Designing a nanobody against ComFB

One methionine on a target helix touches every binding loop of the starting nanobody. The target is late competence development protein ComFB from Methylococcaceae, possibly a single domain of it. All structures and binding changes here are computed predictions, with no measurement to confirm them.

Target: MSNINNYYERLVVDQLWSMAQKSKEPLPQDFIDDVACLALNRLPACYVRSMVDKSSYITDQAYQEMENAVAEAINQAIEQVRLNPRGQRD

Starting nanobody: QVQLVESGGGLVQAGGSLRLSCAASGNISAVGKVGWYRQTPGSQRELVATIYINPNGYAGNTNYVDSVKGRFTISGDNAKNTVYLQMSSLKPEDTAVYYCNLDDLLAVYSDDYYYWGQGTQVTVSS

Numbering runs sequentially along each chain and follows no antibody scheme. Residues belong to the nanobody unless marked as the target's. At the start, V31, P55 and L106, from loops CDR1, CDR2 and CDR3 respectively, surround that methionine, target M19. K33, D103 and D104 form salt bridges with target E79, R82 and K24, in that order. Each mutant is made from the best design so far and compared with it.

Q: What happens with N56L in CDR2 and D104V in CDR3?

A: The predicted effect is negative, and the mutant cannot be placed reliably on the target. N56 only grazed target Q15 and S18, but D104 paired with target K24, which uncharged valine cannot do. That loss may matter, though the edits are not tested separately.

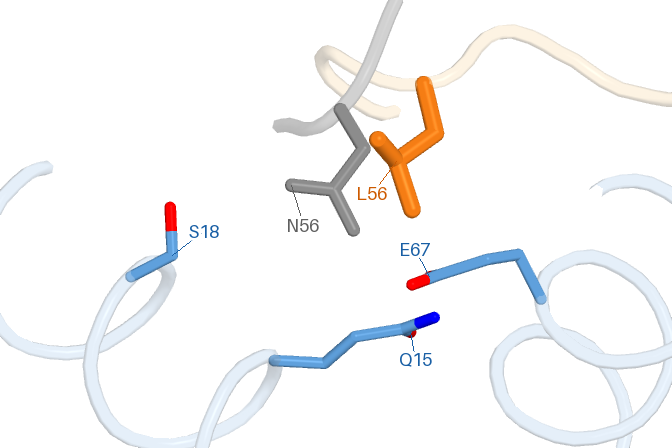
N56L overlaid on the earlier pose near target Q15, S18 and E67, with the old side chain gray, the new one orange and target residues blue. Dashes in these pictures mark polar contacts in a single prediction; the text goes by what most predictions agree on, which may be fewer bonds.

Q: How do V31W in CDR1 and S110R in CDR3 fare?

A: The ranking is about the same, so neither is kept. W31 retains valine's contact with target M19 and extends to target A71, I74 and N75. Position 110, previously unengaged, gains a salt bridge to target E25. Lost packing by N27 and P55 may offset these gains.

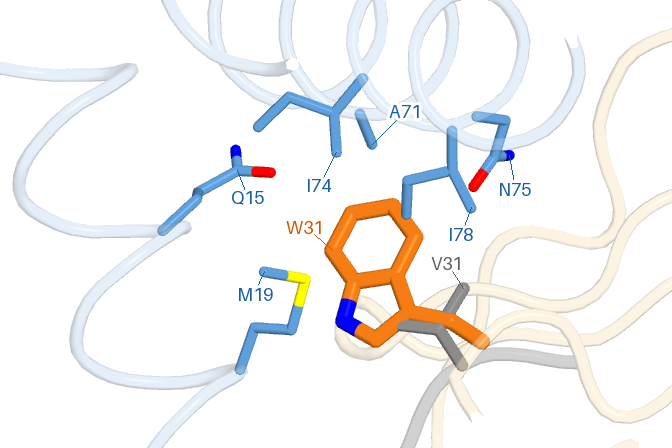
V31W beside target M19, A71, I74 and N75.

Q: What does Y109W do in CDR3?

A: Predicted affinity is essentially unchanged, and tyrosine stays. Either ring rests on target P28, while V108 loses its contact with that proline. A larger ring seems to add nothing.

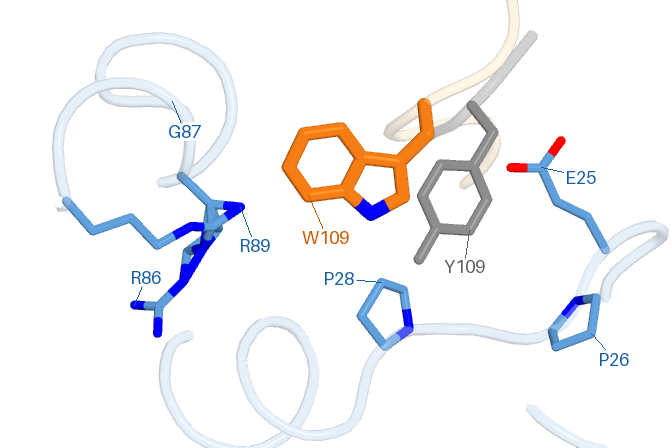
Y109W near target E25, P26 and P28.

Q: What is the effect of I28E in CDR1?

A: The predicted effect is neutral, and the edit is dropped. Neither side chain touches the target consistently, so the new charge has no partner there.

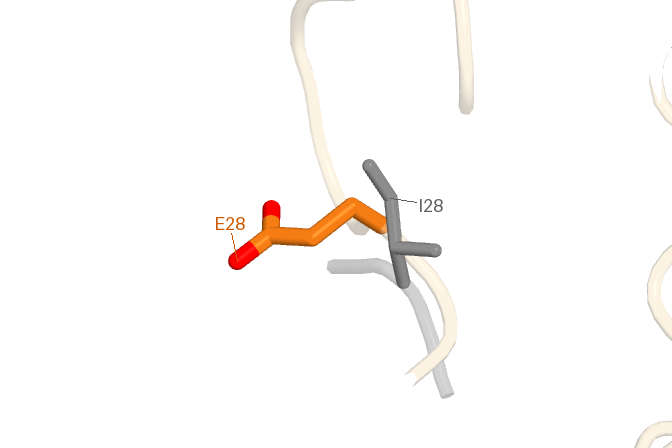
I28E, with no target residue close enough to draw.

Q: How does G32H in CDR1 compare?

A: It ranks higher and becomes the best design so far. Neither residue has a lasting target contact. Elsewhere, S29 and A30 gain hydrogen bonds to the backbone of target K24 and K22, and Y58 meets target Q15, while P55 loosens its hold. Replacing flexible glycine may favor a better-fitting loop shape.

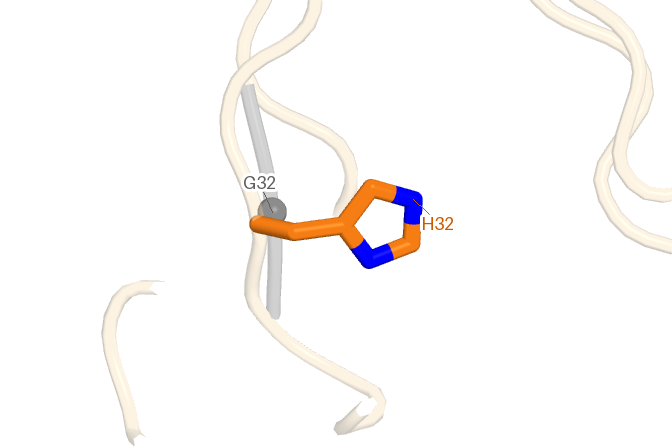
G32H, with no target residue within drawing range.

Q: What follows from A107S in CDR3?

A: The edit is predicted to destabilize the complex and is discarded. Alanine brushed target K24 and E25, and serine brushes only K24. N61 gains a hydrogen bond, but S29, A30 and N56 lose theirs to target K24 or K22. The slight local change does not explain these shifts.

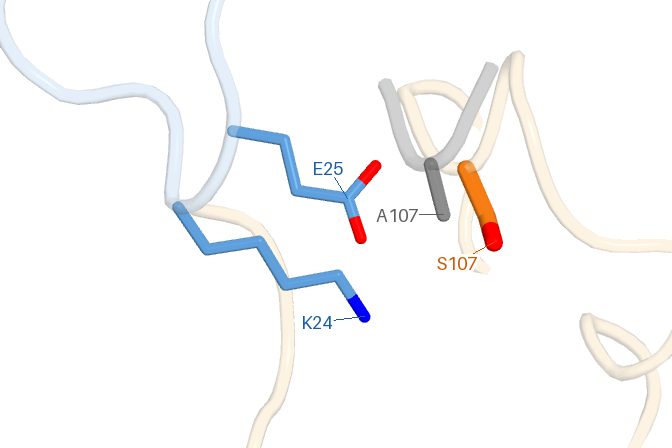
A107S beside target K24 and E25.

Q: What about Y52D in CDR2 with L106D in CDR3?

A: Predicted affinity decreases sharply, with no dependable pose, and both are dropped. Y52 lay against target N75 and E79 and hydrogen-bonded to E79. L106 nestled among target M19, S23, L27 and F31. One aspartate would probably face a like charge and the other a largely nonpolar patch, so either could be responsible.

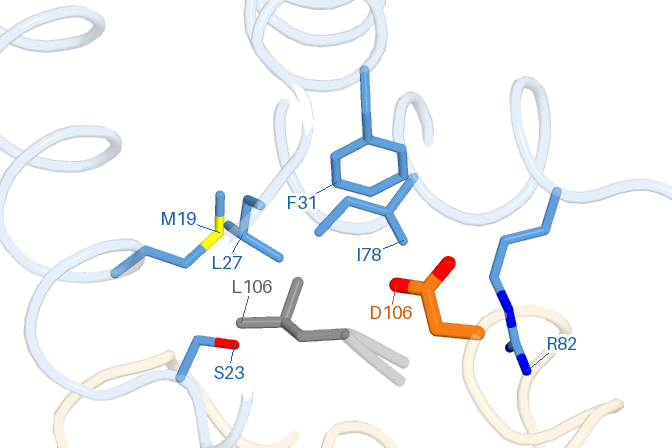
L106D overlaid on the earlier pose, near target M19, S23, L27 and F31.

Q: How does P55I in CDR2 fare?

A: This mutant ranks lower, so proline remains. Proline skimmed target S18 and K22, whereas isoleucine packs against target S18 and M19. Despite other new contacts, hydrogen bonds from S29, A30 and N54 disappear. Proline's rigid backbone may be worth more than the extra packing.

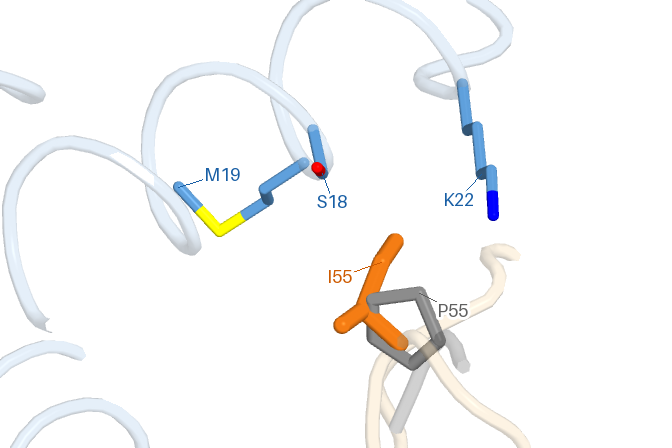
P55I beside target S18, M19 and K22.

Q: What does Y52K do in CDR2?

A: The predicted effect is strongly negative, no convincing pose emerges, and tyrosine stays. Lysine might seem a natural partner for target E79, but K33 already fills that role. A flexible, charged chain probably cannot replace the ring's packing on target N75 and E79.

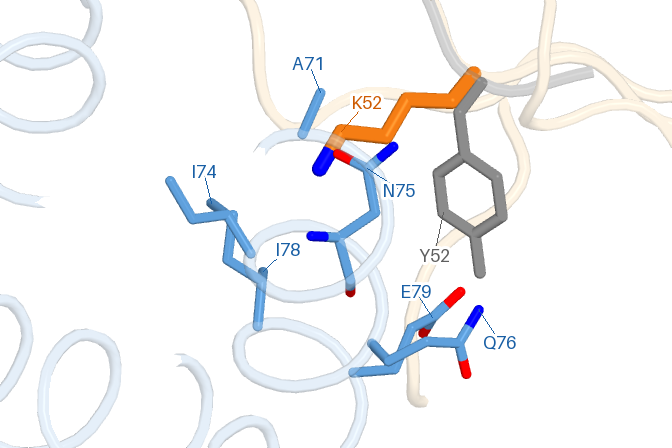
Y52K overlaid on the earlier pose, near target N75, Q76 and E79.

Q: What comes of Y52M and A59Y, both in CDR2?

A: Predicted affinity decreases, and neither is carried forward. M52 still lies against target N75 and E79 but lacks tyrosine's hydrogen bond. Y59 gives up alanine's packing and backbone hydrogen bond with target N68, and N56 and Y58 also lose contacts. Either edit could account for the decline.

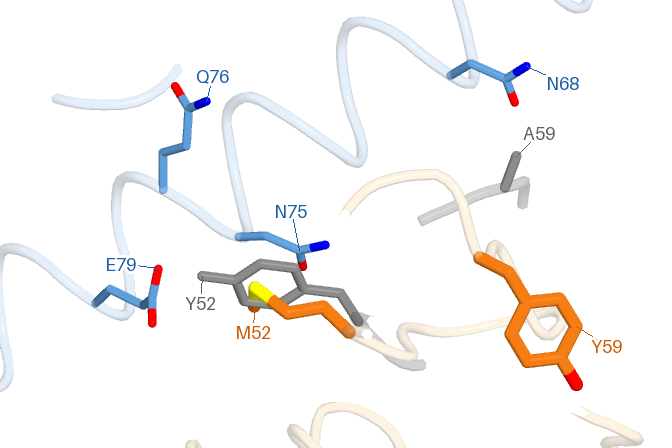
Y52M and A59Y near target N68, N75, Q76 and E79.

Q: How do V31R in CDR1 and L106M in CDR3 compare?

A: Together they are predicted to stabilize the complex, and both join the best design so far. R31 keeps valine's contact with target M19, adds target I74, and hydrogen-bonds to target N75 and the backbone of target A71. M106 retains target M19 and S23 but lets go of target L27 and F31. Y52 and D104 gain hydrogen bonds, while S29 and A30 lose theirs. Arginine's long stem and polar tip plausibly suit this mixed surface, but neither edit can be credited alone.

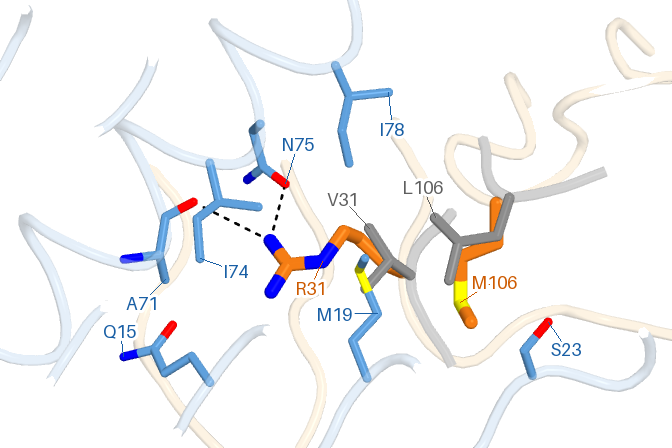
V31R and L106M among target M19, S23, A71, I74 and N75.

Q: What happens with S29H in CDR1 and N56R in CDR2?

A: The mutant ranks far lower and is set aside. H29 packs against target K24, which serine only grazed. R56 trades asparagine's hydrogen bonds with target S18 and K22 for a salt bridge to target E67. N27, A30 and R31 all lose packing, which suggests that one or both larger side chains displace CDR1.

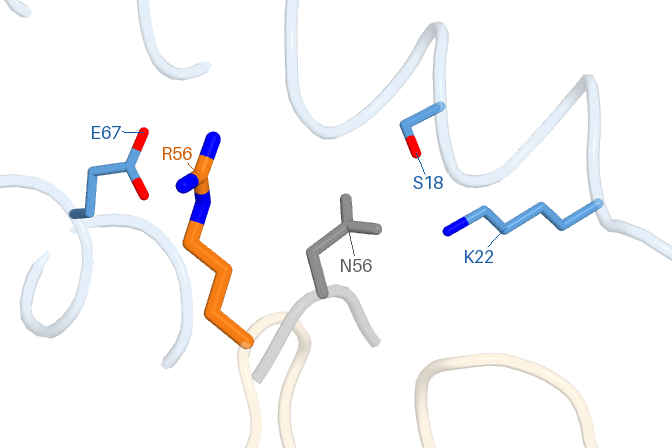
N56R near target S18, K22 and E67.

Q: What is the effect of H32G, which restores glycine in CDR1?

A: The predicted effect is negative, so histidine stays. Again neither residue holds a target contact, yet A30, R31 and N56 lose contacts with target K22, M19 and S18, respectively. This supports an indirect role for histidine in positioning the loops.

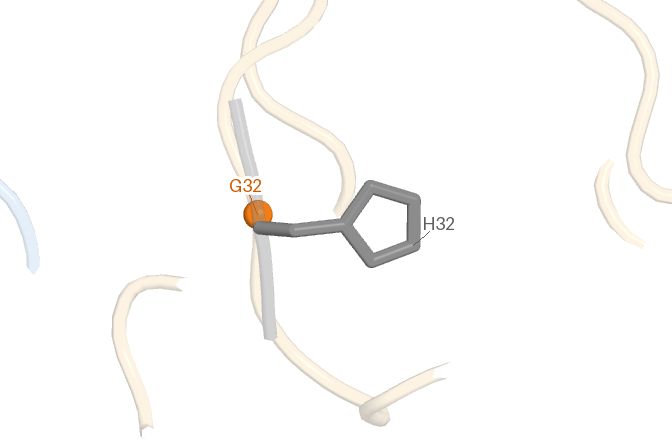
H32G, with no target residue near enough to show.

Q: How does Y109K in CDR3 fare?

A: Predicted affinity increases, making this the best design so far. Tyrosine rested on target P28, whereas lysine finds no steady partner, and V108 loses contact with target F31. The contacts do not explain the gain.

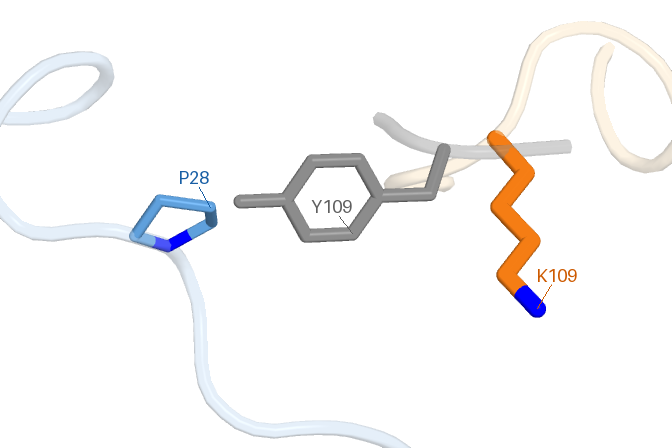
Y109K beside target P28.

Q: What does N54F do in CDR2?

A: It is predicted to destabilize the complex greatly and is not kept. Asparagine touched target A71 and hydrogen-bonded to target N75. Phenylalanine packs against target A71 and E72 but cannot make that bond. Neighbors rearrange too, with R31 leaving target I74 and N56 losing its bond to target K22. The spot appears to suit a small polar residue.

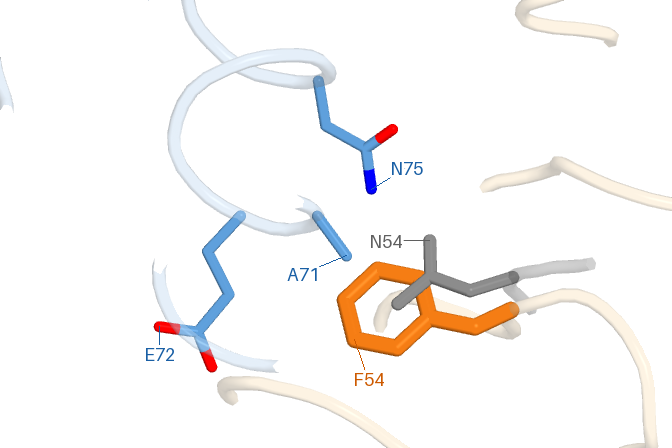
N54F beside target A71, E72 and N75.

Q: What follows from P55Y in CDR2?

A: The mutant ranks much lower, and proline stays. Tyrosine presses on target S18 and K22, where proline only brushed K22. However, N56 loses its bond to target K22, and Y58 leaves target Q15 and E67. As with isoleucine, a larger residue here seems to unsettle its neighbors.

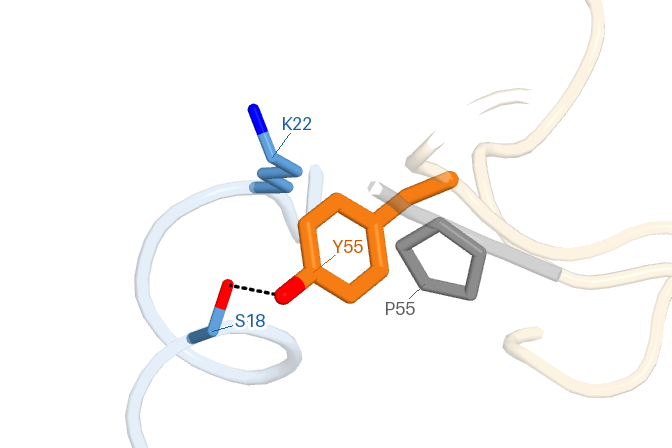
P55Y beside target S18 and K22.

The best design overall carries V31R, G32H, L106M and Y109K. It ranks far higher than the start, and its interface is predicted with confidence.

Final nanobody: QVQLVESGGGLVQAGGSLRLSCAASGNISARHKVGWYRQTPGSQRELVATIYINPNGYAGNTNYVDSVKGRFTISGDNAKNTVYLQMSSLKPEDTAVYYCNLDDLMAVKSDDYYYWGQGTQVTVSS

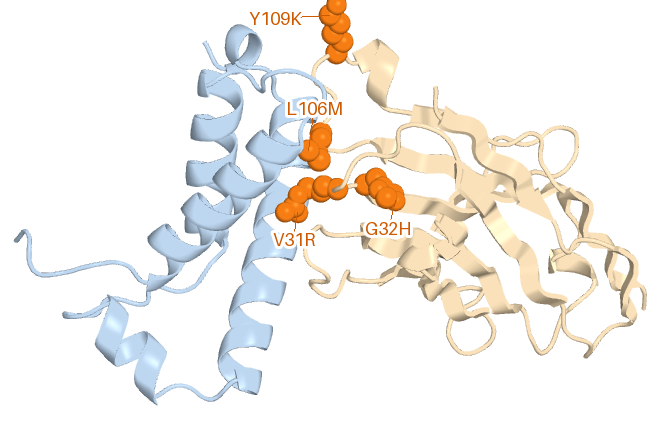
The final complex, with the target pale blue, the nanobody pale orange and side chains that differ from the start as orange spheres.

For this target, the predictions favor covering target M19 with long side chains, as R31 and M106 do, with a polar tip at position 31 reaching target A71 and N75. They favor tyrosine at 52 against target N75 and E79, small polar N54 toward target N75, and proline at 55. The preferred designs retain N56 near target K22, A59 at target N68, and the salt bridges from K33, D103 and D104 to target E79, R82 and K24. Histidine at 32 and lysine at 109 are favored without steady contacts.

The predictions disfavor charge at 52, bulk at 54 or 55, glycine at 32 and serine at 107. Aspartate at 106, valine at 104 and replacements at 29, 56 and 59 also warrant caution, although they appear only in paired edits. Added contacts are a poor guide when they cost neighboring residues their own.